# Antibody Fv variants against a protein adenylyltransferase

Target, a protein adenylyltransferase: MKTLEEIISILKKHRDEIKREFKAEIIGVFGSYARGEGKPDSDIDILVRFMEGATVFDLVGLAEYLEEKLGVRVDIVSERALRPELKDRILKEVVIV

Starting Fv, with heavy (H:) and light (L:) chains each numbered sequentially: VH: QVQLVQSGAEVKKPGSSVKVSCKASGYWSRDYLISWVRQAPGQGLEYLGYIALYTGDINYNDKFKGRVTITADKSTSTAYMELSSLRSEDTAVYYCARAFGQGDVLKFDVWGQGTMVTVSS VL: DVVMTQSPLSLPVTLGQPASISCRSSQSLSDKRDLRFFYWFQQRPGQSPRRLIYKVSNRASGVPDRFSGSGSGTDFTLKISRVEAEDVGVYYCMQFVQSTMTFGQGTKLEIK

Folding the sequences together gives this model.
């Protein structure tokens, strides 16, 4: 199982490719991995900002790409799609990449 | 459980407009698309368009380009579809459906109950 | 534009008998990315459509194992191994390609 530090390192390493290929900027990691409660079968929750022109194919492609790099299932949450009542909690929890 | 609840049935005159709402219940942090589909009496399913909640981008079926307007209000978790310049052949049940993202899979797993729109003079 | 053609359009079946529905795409779905977005929906009388099969062959939650999907390229098939009374309805294939949802015409399954 990768640690949060290892996950962040991998995300940082690929930041430019992610932006170029998927029109996305990784904001950070939240959820169980950010709280130190991650398990081998836990998904990694990743907060992402999509740039103008991104489509559903960029989102699905990014998920596939990150799962390959991380070896664990990922759940991508778009910053723009956050419900207001959850936004403050998630942004306080998020570990910035 | 997640539900999509649509506004009630409408009777409209030709040349007017209709606006159908689709309110989500529950959390929508991974809802990627809200799609609109209609079904005329005795006919198959016909795509109208979608809104991509994560970007605000909208895609319309070219058949309806210029007559359909799709919007969303994130504060109320409600999507809207407006069809203008109504004709009798626009009489149909109008559905919203969400596409939920999980990993590399896009699931069209929740459909609204449908809104009957009748266009008659 | 992509056209999805279903066959047959009307399918009377005796209870317990197998059933098979074909869907042909006017454009080949040869890329693995395109196969991710091929679906079957079931619409029972008086109800909204519900997801039956996603990603060509994966059953949605709560779908009995008597339903199976298969196919690639231009040709896709939905099979029901033993038709039950609750299977009455209309079945649609759907492909989400080029940012559009494209449905087949539907196949009406009836008990005979």

All structures here are modeled, and every effect on binding is predicted from them rather than measured.

## 1. H:L53S

H:Leu53, in CDR-H2, makes no consistent contact with the target. With serine in its place, the design scores above the starting Fv and becomes the current lead. H:Ser53 grazes target Ser78, Arg80 and Ala81, and the H:Trp28 backbone gains a hydrogen bond to target Arg83. A small polar residue probably fits this partly polar patch more easily.

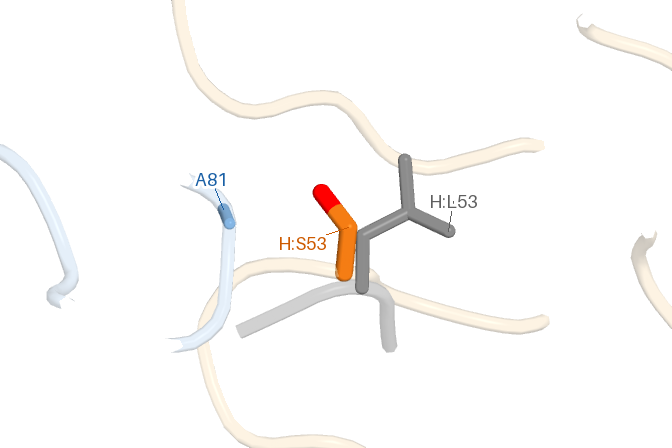
H:L53S near target Ala81, with the old side chain gray, the new one orange and the target blue. Each close-up shows one of several predicted models, with close polar atoms joined by dashes; the discussion ignores those that don't recur across predictions.

## 2. H:G101M and H:D104A

Both swaps fall in CDR-H3, where H:Gly101 has no stable contact and H:Asp104 lies against target Glu64, close to Glu67. Predicted affinity increases, and both are carried forward. H:Met101 rests on target Leu59 and Val60, and H:Ala104 on target Ala63 and Glu64. Added hydrophobic contact and relief of charge repulsion are both plausible causes, but their shares cannot be separated.

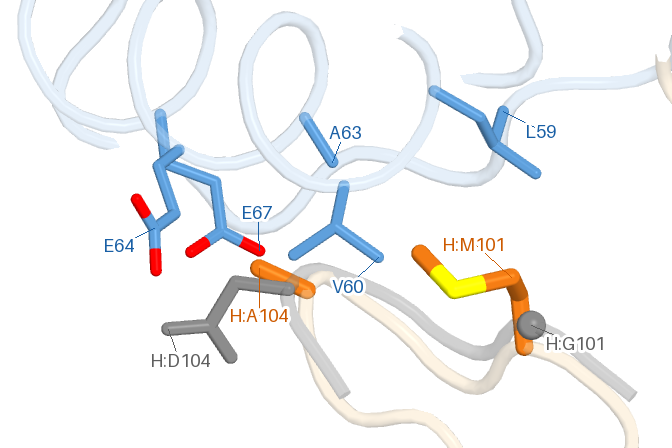
H:G101M and H:D104A with target Leu59, Val60, Ala63, Glu64 and Glu67.

## 3. L:S99K

Lysine replaces L:Ser99, a CDR-L3 residue that brushes target Phe57. The design scores about level with the current lead, which is retained. L:Lys99 lies against target Thr55 and Phe57, while framework H:Lys74 comes near the like-charged target Arg80. These effects may offset each other, or both may be minor.

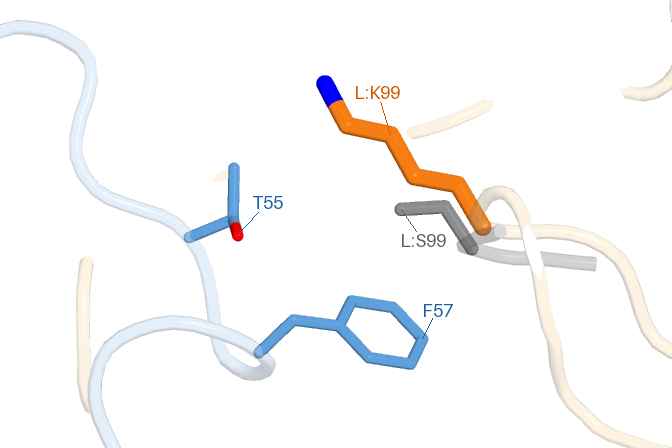
L:S99K beside target Thr55 and Phe57.

## 4. H:W28D

H:Trp28 in CDR-H1 hydrogen-bonds through its backbone to target Arg83. Swapping it for aspartate leaves predicted affinity essentially unchanged, and the swap is not kept. H:Asp28 only skims Arg83 and forms no salt bridge, and H:Thr55 loses its hydrogen bond to the target Val56 backbone. The indole ring appears to contribute little.

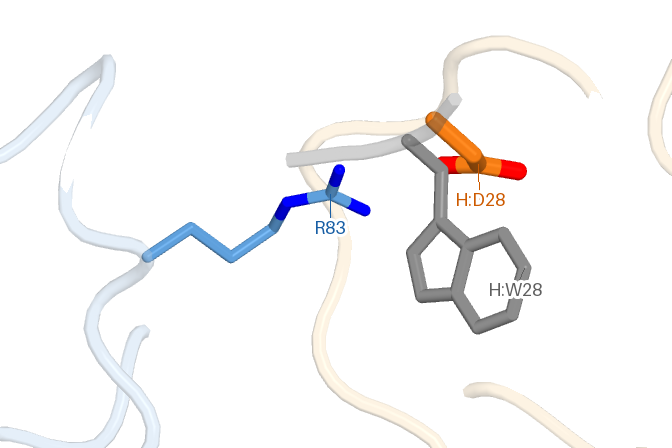
H:W28D next to target Arg83.

## 5. H:A104E

Glutamate replaces H:Ala104, which sits against target Ala63 and Glu64. The design is a poorer predicted binder than the current lead, so alanine stays. H:Glu104 still touches target Glu64 but brings negative charge close to Glu67, and L:Phe96 loses contact with target Val56. Repulsion from this acidic stretch of helix is the likely cause.

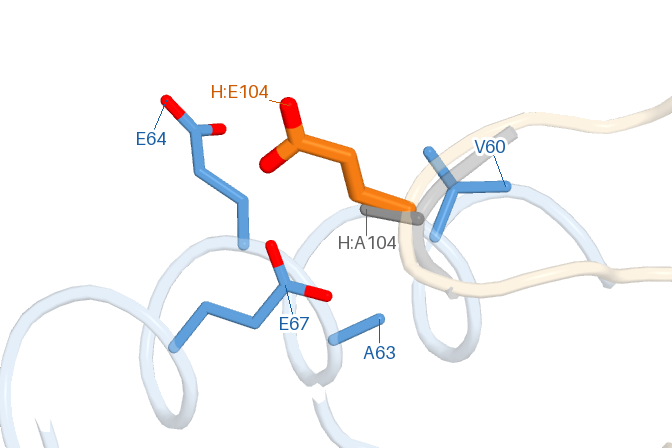
H:A104E with target Val60, Ala63, Glu64 and Glu67.

## 6. L:F96N

L:Phe96 in CDR-L3 covers target Val56 and Phe57. Asparagine here is expected to reduce affinity and is set aside. L:Asn96 reaches only Phe57, although H:Tyr50, H:Ala52 and H:Leu106 pick up contacts with target Phe57, Val56 and Val60, respectively. A small amide probably cannot shield this hydrophobic surface as well as an aromatic ring.

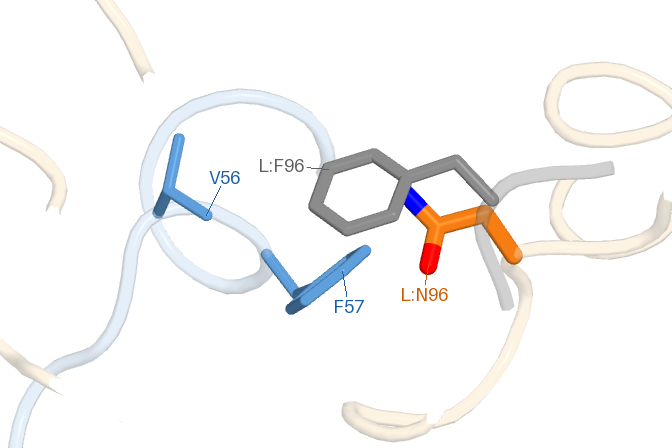
L:F96N facing target Val56 and Phe57.

## 7. H:Y50K and L:F96R

Basic residues replace H:Tyr50 of CDR-H2, which touches target Val56, and L:Phe96, which touches target Val56 and Phe57. The design scores far below the current lead, and neither swap is kept. The complex cannot be modeled reliably, so the new contacts are unknown. Burying charges against a nonpolar patch is probably costly, though the loss cannot be assigned to either swap alone.

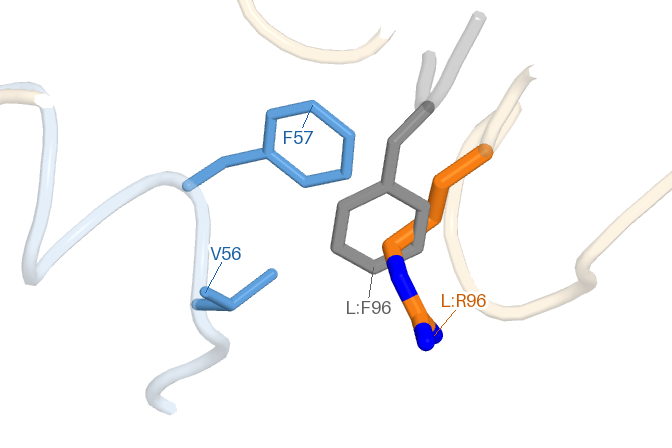
L:F96R with target Val56 and Phe57.

## 8. H:D57N

H:Asp57 in CDR-H2 contacts target Thr55 and hydrogen-bonds to the target Val56 backbone. With asparagine, predicted affinity decreases, and the current lead stands. H:Asn57 keeps the Thr55 contact but not the bond, and target Val56 also loses its contact with H:Tyr50 and its bond to H:Thr55. A carboxylate likely suits the exposed backbone NH at the start of this helix better than a neutral amide does.

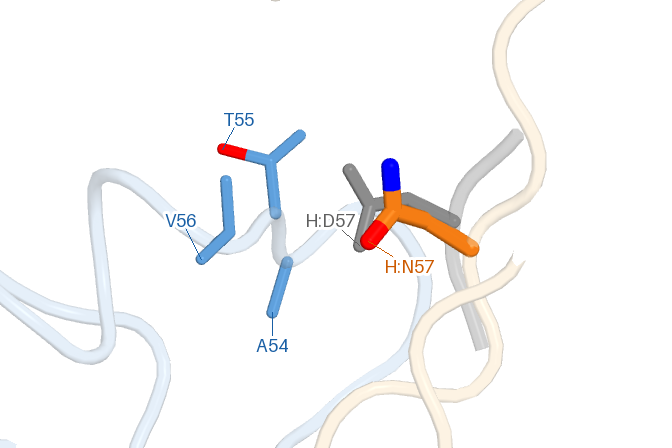
H:D57N alongside target Ala54, Thr55 and Val56.

## 9. H:Y50I and H:G103D

Isoleucine replaces H:Tyr50, which rests on target Val56, and aspartate replaces H:Gly103 of CDR-H3, which lightly touches target Ala63, Glu67 and Val74. Predicted affinity decreases sharply, and the pair is dropped. No dependable binding arrangement emerges. Loss of the aromatic ring, a new negative charge near target Glu67, or both could be responsible.

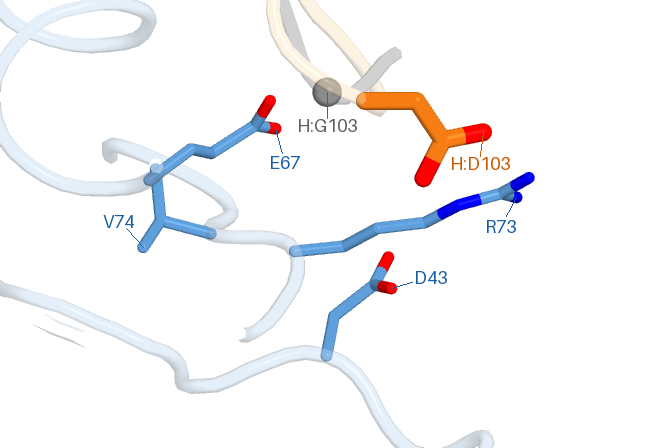
H:G103D among target Asp43, Glu67, Arg73 and Val74.

## 10. H:G103S

The same glycine, at the fringe of target Ala63, Glu67 and Val74, now becomes serine. This design scores on a par with the current lead and does not replace it. H:Ser103 grazes target Glu67 and Arg73, H:Met101 adds contacts with target Ala63 and Ile76, and H:Thr55 loses its bond to target Val56. The site seems to tolerate a small neutral side chain.

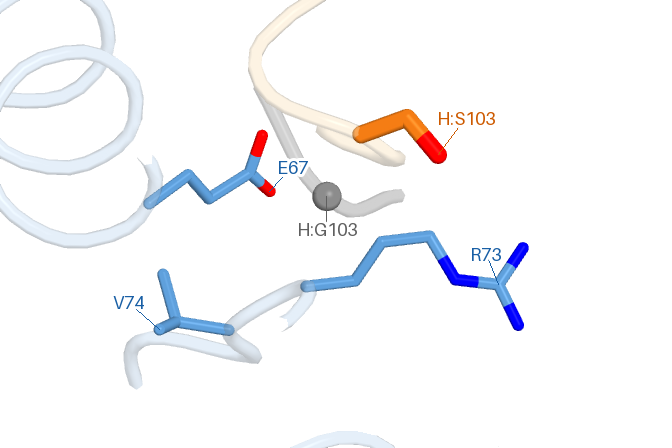
H:G103S near target Glu67, Arg73 and Val74.

## 11. H:D31E

H:Asp31 in CDR-H1 hydrogen-bonds to the target Ser78 backbone and touches target Ala81. Lengthening it to glutamate is expected to have little effect on affinity, so aspartate remains. H:Glu31 preserves both interactions and also reaches target Val77, while H:Thr55 loses its bond to target Val56. Either acid apparently serves the same role.

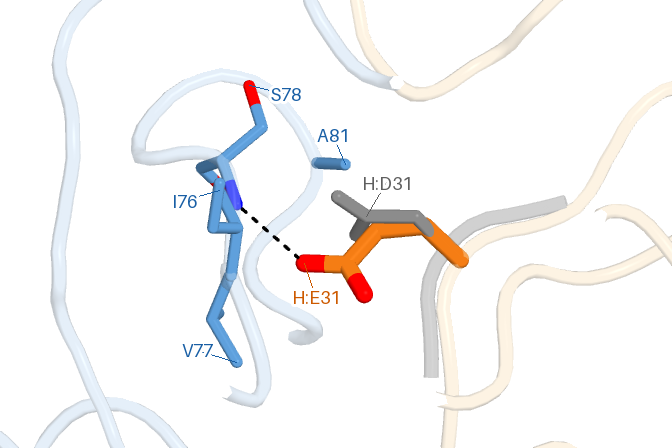
H:D31E with target Ile76, Val77, Ser78 and Ala81.

## 12. H:S53L and H:A104G

H:Ser53, which skims target Ser78, Arg80 and Ala81, reverts to leucine, and H:Ala104, which contacts target Ala63 and Glu64, becomes glycine. The result is a much poorer predicted binder, and the current lead holds. H:Leu53 only brushes target Arg80 and Ala81, and H:Gly104 trades alanine's packing for a backbone hydrogen bond to target Glu67. Design 1 suggests that leucine accounts for some of the loss, and the missing methyl group may add to it.

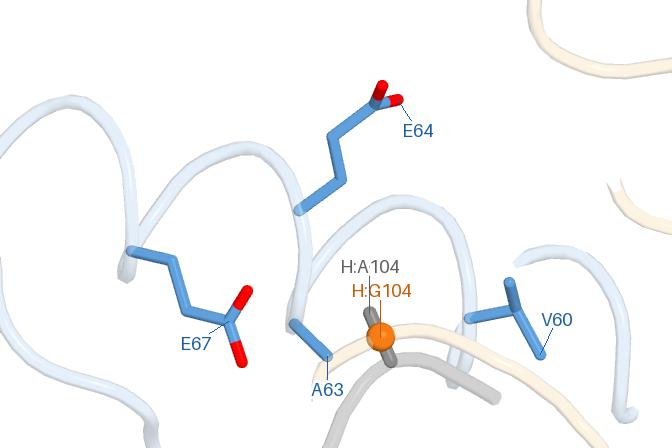
H:A104G with target Val60, Ala63, Glu64 and Glu67.

## 13. H:Y54Q

In the current lead, H:Tyr54 of CDR-H2 leans on target Leu59 and bonds through its backbone to target Ser78. Glutamine here is expected to enhance affinity, and this design becomes the current lead. H:Gln54 keeps those interactions, fits against target Ser78 and Ala81, and adds hydrogen bonds to the backbone and side chain of Ser78. H:Arg30, H:Thr55 and H:Met101 also gain packing against target Asp75, Val56 and Ala63, respectively. The flexible amide, which can both donate and accept hydrogen bonds, probably matches this polar strand better than the ring.

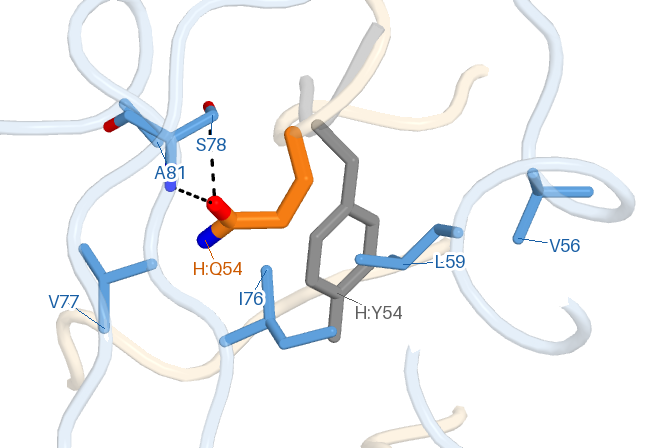
H:Y54Q among target Val56, Leu59, Ile76, Val77, Ser78 and Ala81.

## 14. H:T55D

Aspartate replaces H:Thr55 of CDR-H2, which nestles against target Phe50, Thr55 and Val56 and bonds to the Val56 backbone. The design scores far below the current lead and is discarded. H:Asp55 gives up those contacts for a salt bridge with target Arg80. Packing by H:Tyr50 and H:Leu106 also disappears, as does the bond from the H:Gln54 backbone to target Ser78. The charge seems to shift the binder, at a cost the salt bridge does not repay.

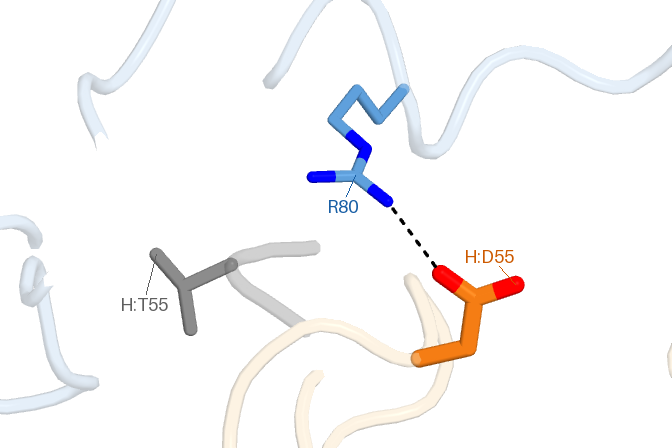
H:T55D near target Arg80, with the previous binder superimposed on the new pose.

## 15. H:D57S and L:S99W

Serine replaces H:Asp57, which touches target Thr55 and bonds to the Val56 backbone, and tryptophan replaces L:Ser99, at the edge of target Phe57. Together they are expected to reduce affinity greatly, and neither is adopted. L:Trp99 spreads over target Thr55, Val56 and Phe57, but H:Ser57 makes only glancing contacts, and H:Tyr50 and H:Gln54 lose interactions with target Val56 and Ser78, respectively. A penalty for removing the carboxylate would agree with design 8, though crowding by tryptophan may contribute.

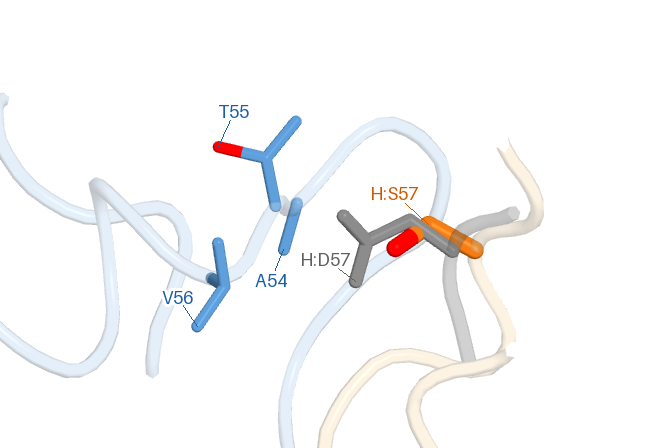
H:D57S alongside target Ala54, Thr55 and Val56.

## 16. H:Y27A

H:Tyr27 of CDR-H1, in marginal contact with target Leu86, is trimmed to alanine. Predicted affinity stays about the same, as does the current lead's place at the top. H:Ala27 has no lasting target contact, and H:Arg30 gains one with target Val77. This peripheral ring appears dispensable.

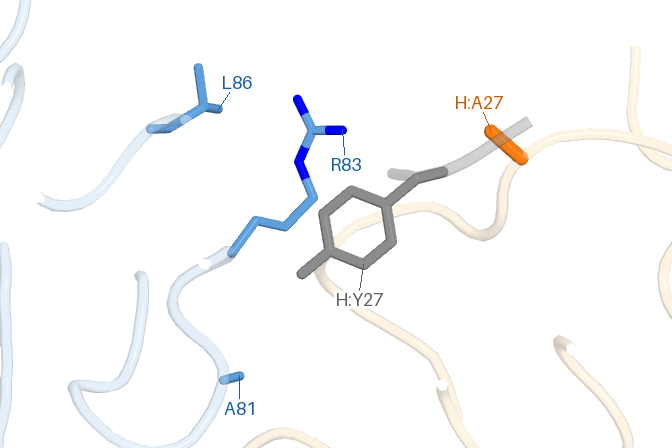
H:Y27A near target Ala81, Arg83 and Leu86.

## 17. H:A104V

Valine takes the place of H:Ala104 against target Ala63 and Glu64. The design scores below the current lead, and alanine is retained. H:Val104 touches the same residues, but L:Arg36 loses its packing against target Glu64, and H:Arg30 against target Asp75. The branched side chain may be too bulky to let the binder sit close to the helix.

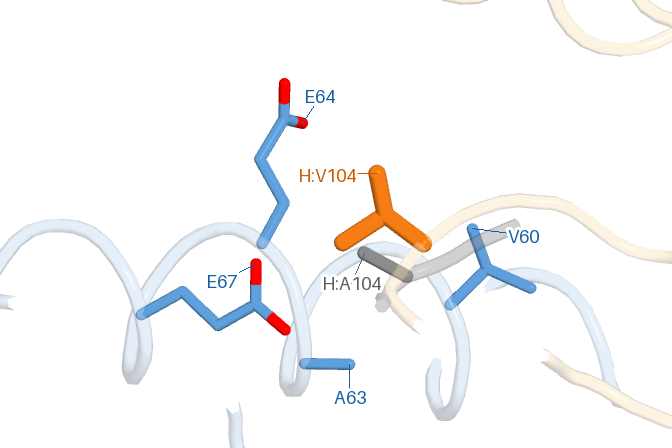
H:A104V with target Val60, Ala63, Glu64 and Glu67.

## Best design and what the predictions favor

Design 13 is the best overall. It carries H:L53S, H:Y54Q, H:G101M and H:D104A, and is a far better predicted binder than the starting Fv, with a confidently modeled interface.

Its sequence: VH: QVQLVQSGAEVKKPGSSVKVSCKASGYWSRDYLISWVRQAPGQGLEYLGYIASQTGDINYNDKFKGRVTITADKSTSTAYMELSSLRSEDTAVYYCARAFMQGAVLKFDVWGQGTMVTVSS VL: DVVMTQSPLSLPVTLGQPASISCRSSQSLSDKRDLRFFYWFQQRPGQSPRRLIYKVSNRASGVPDRFSGSGSGTDFTLKISRVEAEDVGVYYCMQFVQSTMTFGQGTKLEIK

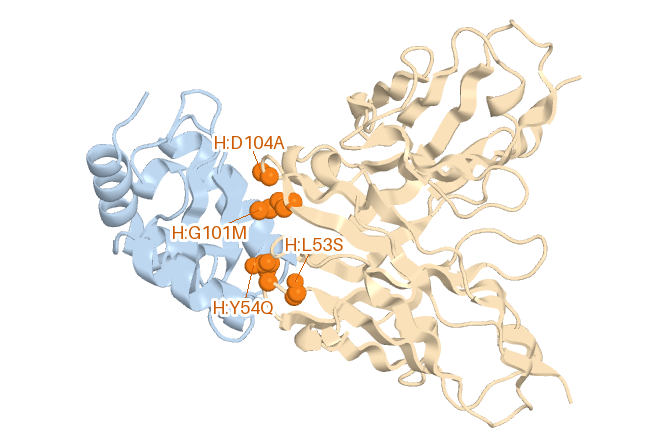
The final complex, with the target pale blue, the binder pale orange and side chains that differ from the start as orange spheres.

The predictions favor nonpolar cover for target Val56, Phe57, Leu59 and Val60. L:Phe96, L:Phe37, H:Tyr50, H:Met101 and H:Leu106 supply much of it, although only L:Phe96 is tested alone. At the start of that helix, they favor threonine at H:55 and aspartate at H:57. The threonine's packing may matter more than its hydrogen bond, which several designs lose without a clear penalty.

Along the target strand from Asp75 to Ser78, polar partners are preferred: glutamine at H:54, with a small serine beside it at H:53. H:Arg30 and H:Tyr32 bond to target Asp75, and on the helix L:Arg36 pairs with target Glu64, though none of these is varied. Facing target Glu64 and Glu67, alanine is the favored residue at H:104.

The predictions argue against an acid or valine at H:104, leucine at H:53, aspartate at H:55, and loss of the H:Asp57 carboxylate or the L:Phe96 ring. The single swaps tried at H:27, H:28, H:31, H:103 and L:99 make little predicted difference, even where they add contacts.